A tryptophan on a loop lies at the centre of the site studied here, on a DUF2797 domain-containing protein from Bacillales. The binder is an antibody Fv, with heavy (HC) and light (LC) chains each numbered sequentially. All structures and changes in binding are computational predictions, and none has been confirmed by measurement.

Target sequence: MLQCPNCRGKDIGKIGSQQYYCWNCFIELSISDNNELAVHQIEADGSLSSLNDLFTDDERRIQW

Starting Fv: VH: EVQLVQSGAEVKKPGSSVKVSCKASGGTFLSYYISWVRQAPGQGLEWMGGIAPHIGTPNYAQKFQGRVTITADESTSTAYMELSSLRSEDTAVYYCARDSLTNRDEPPSWGQGTLVTVSS VL: NFMLTQPHSVSESPGKTVTISCTRSSGSIGDYDVYWYQQRPGSAPTTVIYRNNQRPSGVPDRFSGSIDSSSNSASLTISGLKTEDEADYYCQSSDSHNEEFVFGGGTKLTVL

This is the structural model for those sequences.
């Protein structure tokens, strides 16, 4: 079960191929080849701002 | 104020396809998640799939996988839903609905609906 | 995959209070936001509750939403019922497998 690295919640929706969204935190989560979450905030114009540096490597590591 | 305006009603023959449009105005199309929901006469609401236009890759309900195609056109702020191999039980009102991906205080909003009638 | 189960119909008199339930078959109701939509005959749905208990601007404060973890259900409560509240009501939540949104079967509210 995929969990949000920010709130640890389960309200994660799939919004694309390897693209997920935390409906509680309003952040995007993408899965990389390394089994690692990339965390972004979507801006009003649709651009993405990385939030990766707010999380440790462990927090962004996917545990299936 | 975000408005979702859908294309007009259509009458189709079995075996054909229909493509319904949903134009968003008054908002930020690239920051939405657009869902397609249908309702057969006298029946409940049924989620068909959705798309985040900034990603461009749709998600489909398992029931509709293989028959539905959902796309988004950023340049016109328009989402589309195409349903192929139409049958009489596909007669329904088709709605688009929008969730904000940036504003948790913005409730979902709905288009006016598009009646699709499939008859021989 | 999960289901959201609603009563098929409820009825109550003007001025009274009605509660419409939405029971989740698997996964915890509290783990996934619940939305409530009102649909009057011949009209598109409109949102009356979002994110469990939030009311959109223009929705009367007699509409409220709640979550009950013990029964694994959400509830829409409408107090001070008016004849204009007569409509179909749908709950919606997420698939626990992170892939689909699911609607409840809908509840027809009759105000007698």
């Amino acid at each position: 079960m995929l969990q949000c690295p920010n709130c640890r919640g389960k309200d994660i929706g799939k919004i694309g191929s390897q693209q997920y969204y935390c409906w509680n935190c309003f952040i995007e989560l993408s899965i990389s080849d390394n089994n690692e979450l990339a965390v972004h905030q979507i801006e009003a114009d649709g651009s993405l701002s990385s939030l990766n540096d707010l999380f440790t490597d462990d927090e962004r590591r996917i545990q299936w | 104020e975000v408005q979702l305006v859908q294309s007009g009603a259509e009458v189709k023959k079995p075996g054909s396809s229909v493509k319904v449009s949903c134009k968003a105005s008054g908002g930020t199309f690239l920051s939405y998640y657009i869902s397609w929901v249908r309702q057969a006469p006298g029946q409940g609401l049924e989620w068909m799939g959705g798309i985040a236009p900034h990603i461009g890759t749709p998600n489909y309900a398992q029931k509709f996988q293989g028959r539905v195609t959902i796309t988004a056109d950023e340049s016109t702020s328009t989402a589309y839903m195409e349903l192929s191999s139409l049958r009489s039980e596909d007669t329904a009102v088709y709605y688009c609905a929008r969730d904000s991906l940036t504003n948790r205080d913005e409730p979902p909003s709905w288009g006016q609906g598009t009646l699709v009638t499939v008859s021989s | 995959n999960f289901m959201l189960t609603q009563p098929h119909s409820v009825s109550e008199s003007p001025g009274k209070t009605v509660t419409i339930s939405c029971t989740r078959s698997s996964g915890s109701i509290g783990d996934y936001d619940v939305y409530w939509y009102q649909q009057r005959p011949g009209s598109a749905p409109t949102t009356v509750i979002y994110r469990n208990n939030q009311r959109p601007s223009g929705v009367p404060d007699r509409f409220s939403g709640s979550i009950d973890s013990s029964s694994n259900s959400a509830s829409l409560t409408i107090s001070g019922l008016k004849t204009e509240d007569e409509a179909d009501y749908y709950c919606q939540s997420s698939d626990s497998h992170n892939e689909e949104f699911v609607f409840g079967g809908g509840t027809k509210l009759t105000v007698l």

Each mutant is compared with the parent sequence, the best design up to that point, and a substitution is carried forward only if it improves on that parent.

## HC Ser31Phe

In the presence of HC Ser31Phe, predicted binding appears diminished. The CDR-H1 serine rests against target Ala44, whereas the mutant cannot be placed with confidence. A phenyl ring may be too bulky for this edge of the site.

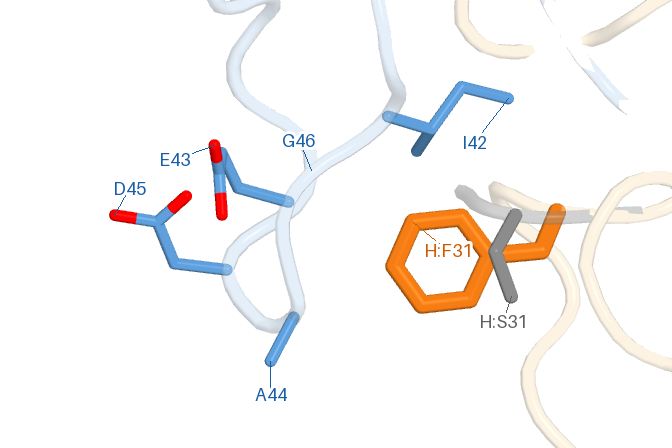
HC Ser31Phe beside target Ile42 to Gly46, with the old side chain in gray, the new in orange and target residues in blue. The close-ups each come from a single predicted structure, whose polar contacts are dashed; the text follows the consensus of the predictions, so the two can differ.

## LC Asn98Glu

For LC Asn98Glu, the prediction is unchanged binding. The CDR-L3 asparagine lies against target Ile12 and shares a main-chain hydrogen bond with target Lys14, while glutamate makes no lasting contact. The contacts do not explain why this loss is tolerated.

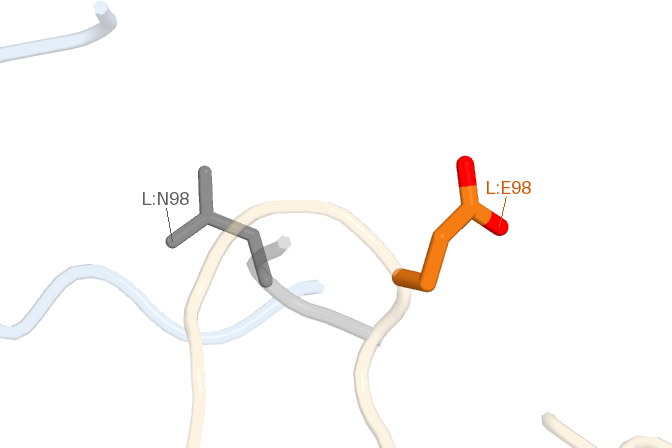
LC Asn98Glu, with the old binder overlaid on the new pose and no target residue near enough to draw.

## HC Ala52Ile

After HC Ala52Ile, the binder is expected to lose affinity relative to the parent sequence. This CDR-H2 alanine only grazes target Ile15, and the mutant has no reliable pose. There is probably too little room for a larger, branched side chain.

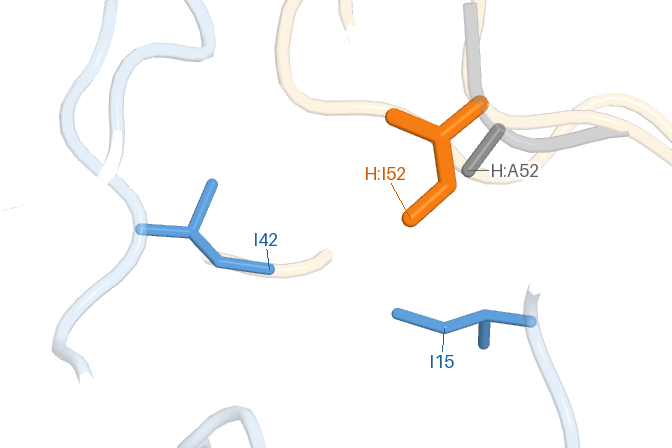
HC Ala52Ile near target Ile15 and Ile42.

## HC Leu101Val

With HC Leu101Val, modelled binding appears greatly diminished. The CDR-H3 leucine nestles among target Tyr21, Trp23 and Ile42, and its backbone hydrogen-bonds to Tyr21. No dependable pose emerges for the mutant, but valine, one carbon shorter, plausibly fails to fill this hydrophobic patch.

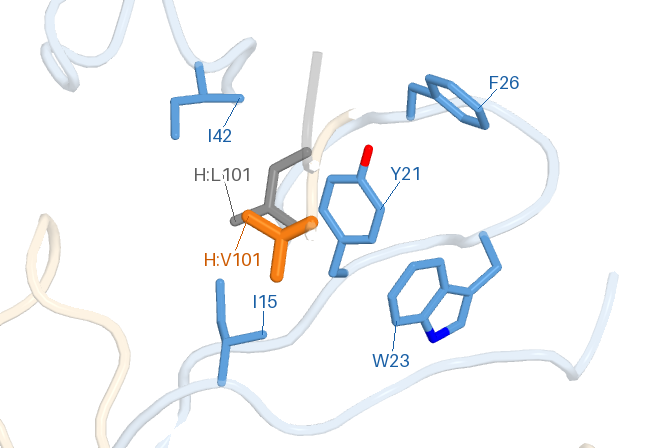
HC Leu101Val among target Ile15, Tyr21, Trp23, Phe26 and Ile42.

## LC Asp33His

The prediction for LC Asp33His is stronger binding. The CDR-L1 aspartate makes a backbone hydrogen bond to target Asp11, but also brings two negative charges close together. Histidine keeps that bond, adds another to Asp11, and lies against target Asp11 and Asn24. Replacing repulsion with a hydrogen-bonding partner probably accounts for the gain, and this mutant becomes the parent sequence.

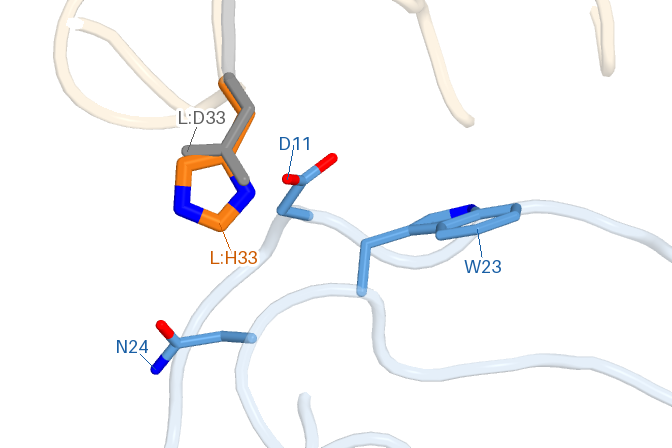
LC Asp33His with target Asp11, Trp23 and Asn24.

## HC Leu101Val with LC His33

After HC Leu101Val, the new parent is expected to suffer a large loss of affinity. Leucine still bridges target Tyr21, Trp23 and Ile42, and the valine complex is again uncertain. The improved light chain apparently cannot compensate.

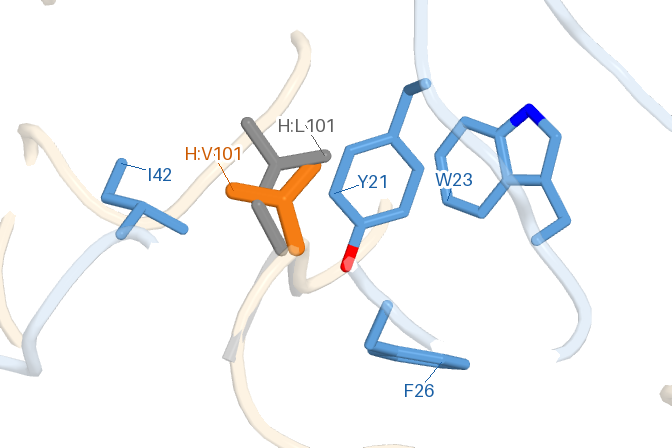
HC Leu101Val with target Tyr21, Trp23, Phe26 and Ile42.

## HC His54Glu

In the presence of HC His54Glu, predicted binding appears sharply diminished. The CDR-H2 histidine hydrogen-bonds to target Glu28 and leans on target Ile42; glutamate does neither and merely brushes target Gly46. Elsewhere, HC Thr57 meets target Gly16 and HC Thr28 leaves target Ala44. Repulsion from Glu28 probably compounds the lost hydrogen bond.

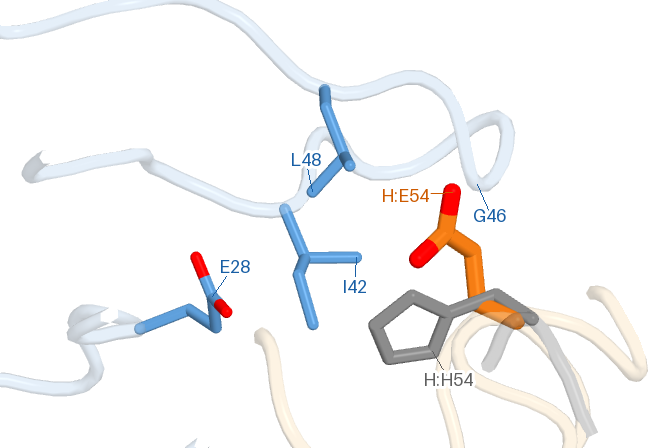
HC His54Glu near target Glu28, Ile42, Gly46 and Leu48.

## HC Tyr33Phe

For HC Tyr33Phe, computed binding goes up. Either ring at this CDR-H1 position sits against target Ile15. HC Ile55 gains contact with target Gly16 and HC Thr57 hydrogen-bonds to the backbone of target Ser17, while HC Asn59 loses contact with Ile15. Removing the hydroxyl may suit the nonpolar neighbour and let this target loop settle. The substitution joins LC His33 in the parent sequence.

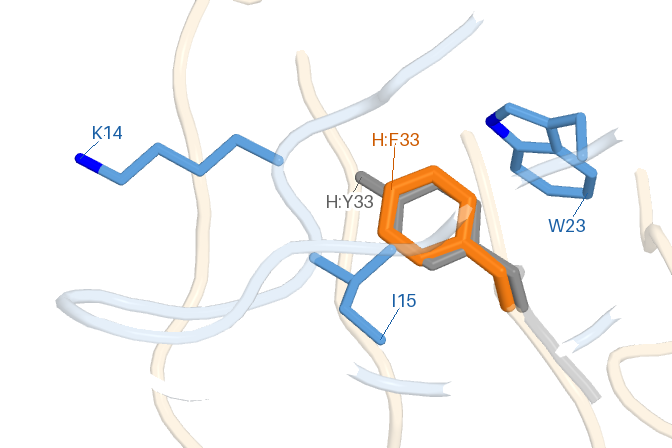
HC Tyr33Phe with target Lys14, Ile15 and Trp23.

## LC Tyr32Phe

After LC Tyr32Phe, affinity is expected to stay about level with the parent sequence. Both rings at this CDR-L1 position lie against target Lys10 and Asp11, suggesting that the hydroxyl contributes little. Tyrosine is retained.

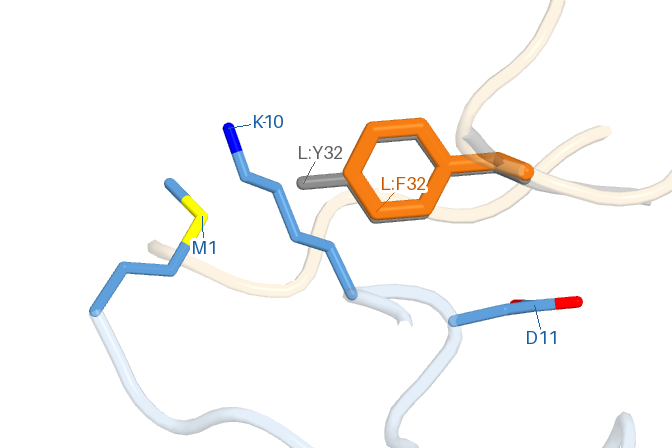
LC Tyr32Phe beside target Met1, Lys10 and Asp11.

## HC Asp99Phe

With HC Asp99Phe, modelled binding appears essentially unaffected. Phenylalanine contacts target Trp23, as the CDR-H3 aspartate does. HC Asn59 regains target Ile15, but LC Ser94 loses a hydrogen bond to target Asp11. These changes may offset each other, and aspartate stays.

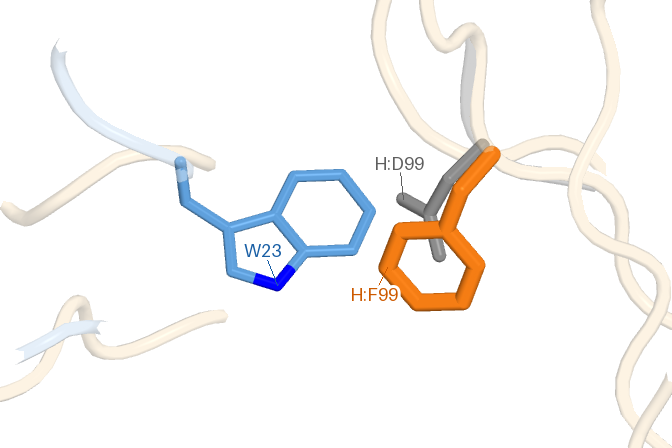
HC Asp99Phe beside target Trp23.

## LC Ser96Tyr

The prediction for LC Ser96Tyr is weaker binding. The CDR-L3 serine only skims target Met1, Lys10 and Ile12. Tyrosine presses against target Met1, Leu2 and Ile12, and LC His33 gains packing with target Asp11. These added contacts do not explain the decline, although confining the target's N-terminus could carry a cost.

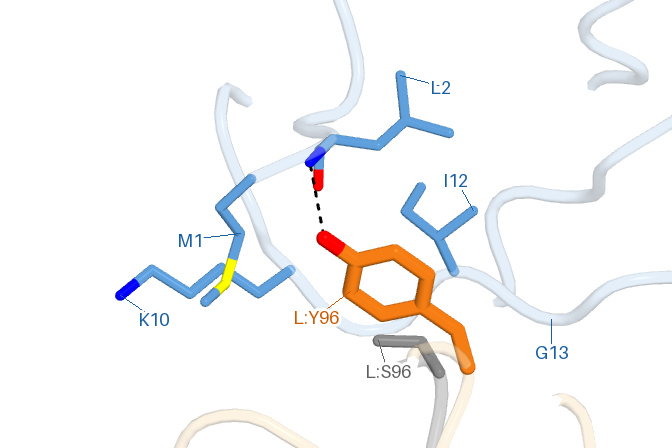
LC Ser96Tyr with target Met1, Leu2, Lys10, Ile12 and Gly13.

## HC Leu101Ile

After HC Leu101Ile, affinity is expected to fall far below that of the parent sequence. Leucine's contacts with target Tyr21, Trp23 and Ile42 give way to an uncertain pose. Isoleucine matches leucine in size but, like valine, branches at the beta carbon, so shape seems to matter beyond hydrophobic bulk.

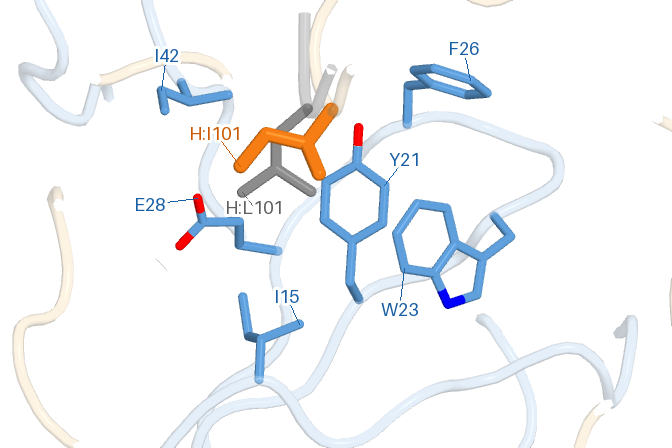
HC Leu101Ile among target Ile15, Tyr21, Trp23, Phe26, Glu28 and Ile42.

## HC Leu101Val with LC His33 and HC Phe33

In the presence of HC Leu101Val, predicted binding again appears greatly diminished. Leucine holds the same three target residues, and valine again yields no trustworthy complex. The preference for leucine thus persists across three backgrounds.

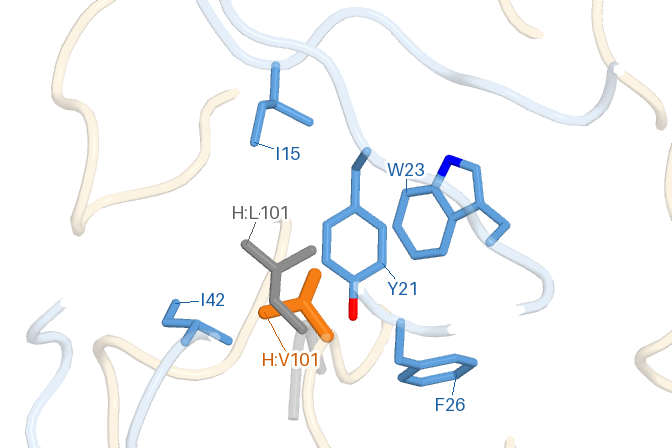
HC Leu101Val near target Ile15, Tyr21, Trp23, Phe26 and Ile42.

## HC Ser31Pro

For HC Ser31Pro, computed binding goes down. In this parent, serine scarcely reaches target Glu43 and Ala44, whereas proline lies against target Ile42 and Ala44. LC His33 gains packing with target Asp11, but HC Ile55 leaves target Gly16, and hydrogen bonds vanish from HC Thr28 to target Ala44 and from LC Ser94 to Asp11. Together with phenylalanine, this suggests that the position prefers a small, unconstrained residue.

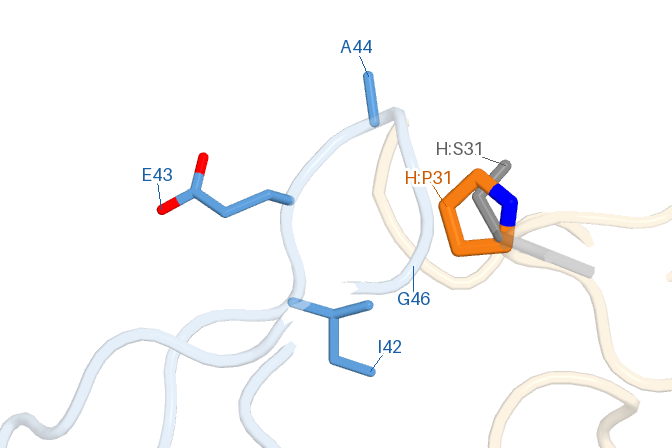
HC Ser31Pro beside target Ile42, Glu43, Ala44 and Gly46.

## HC Thr102Arg

After HC Thr102Arg, the binder is expected to lose affinity. The CDR-H3 threonine touches target Ile42. Arginine extends along target Ile42, Glu43 and Ala44, with a hydrogen bond to the Ile42 backbone and a salt bridge to Glu43, while LC Asn98 gains contacts with target Lys10 and Ile12. However, HC Thr28, HC Thr57 and LC Ser94 lose hydrogen bonds to target Ala44, Ser17 and Asp11, respectively. Those losses may outweigh the gains.

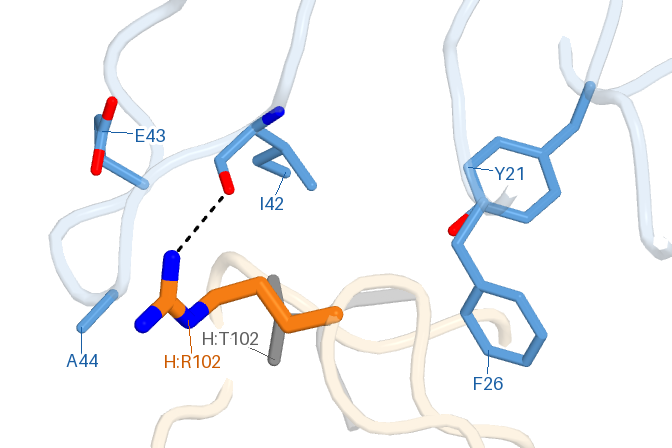
HC Thr102Arg with target Tyr21, Phe26, Ile42, Glu43 and Ala44.

## HC His54Tyr

With HC His54Tyr, modelled binding appears diminished. Tyrosine preserves the hydrogen bond to target Glu28 and the contact with Ile42, and also reaches target Gly46 and Leu48. HC Thr28 and Thr57, however, lose their bonds to the target backbone. The larger ring may displace neighbouring loops, at a smaller cost than that of glutamate.

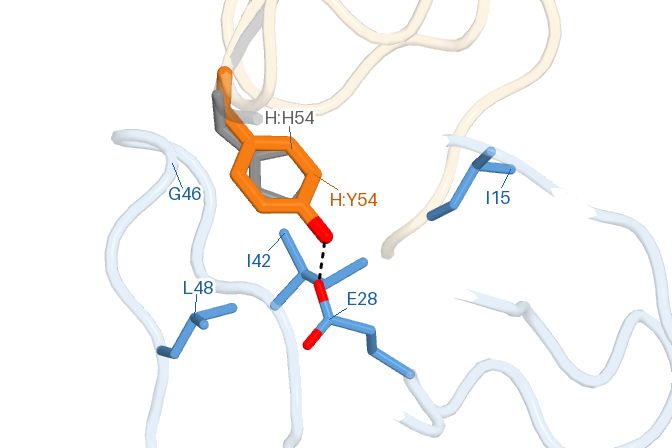
HC His54Tyr near target Ile15, Glu28, Ile42, Gly46 and Leu48.

## HC Asp99Trp

The prediction for HC Asp99Trp is stronger binding. Like aspartate, tryptophan contacts target Trp23. HC Leu30 now meets target Gly46, and LC Asn98 touches target Ile12 and hydrogen-bonds to its backbone. LC Ser94 loses its bond to target Asp11, and LC Glu99 its packing and salt bridge with target Lys14. Since phenylalanine is neutral here, the benefit probably comes from the broader indole ring rather than charge removal alone. The substitution is kept.

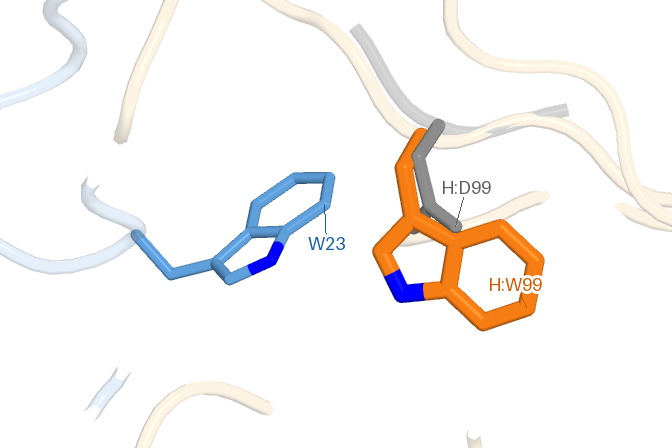
HC Asp99Trp beside target Trp23.

## What the target favors

The best design carries HC Tyr33Phe/Asp99Trp and LC Asp33His. It is predicted to bind far better than the starting Fv, with a confidently modelled interface.

Final Fv: VH: EVQLVQSGAEVKKPGSSVKVSCKASGGTFLSYFISWVRQAPGQGLEWMGGIAPHIGTPNYAQKFQGRVTITADESTSTAYMELSSLRSEDTAVYYCARWSLTNRDEPPSWGQGTLVTVSS VL: NFMLTQPHSVSESPGKTVTISCTRSSGSIGDYHVYWYQQRPGSAPTTVIYRNNQRPSGVPDRFSGSIDSSSNSASLTISGLKTEDEADYYCQSSDSHNEEFVFGGGTKLTVL

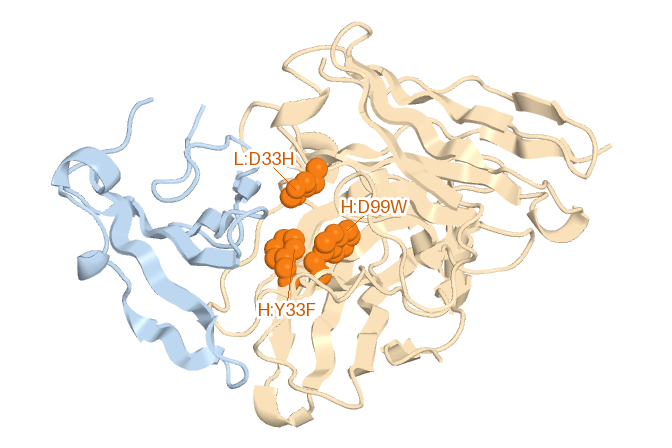
The final complex, with the target in pale blue, the binder in pale orange and the side chains that differ from the start as orange spheres.

The predictions favor a closely fitted hydrophobic centre: leucine at HC 101 among target Tyr21, Trp23 and Ile42, tryptophan at HC 99 against Trp23, and phenylalanine at HC 33 on target Ile15. Around it, they favor histidines at HC 54 and LC 33 as hydrogen-bonding partners for target Glu28 and Asp11. LC 32 accepts tyrosine or phenylalanine, and LC 98 tolerates glutamate.

They disfavor acidic residues facing those two target carboxylates, beta-branching at HC 101 and the larger tyrosine ring at HC 54. HC Ser31, Ala52 and Thr102 and LC Ser96 appear best left small, since the larger replacements tried all lower predicted binding, even when they add contacts.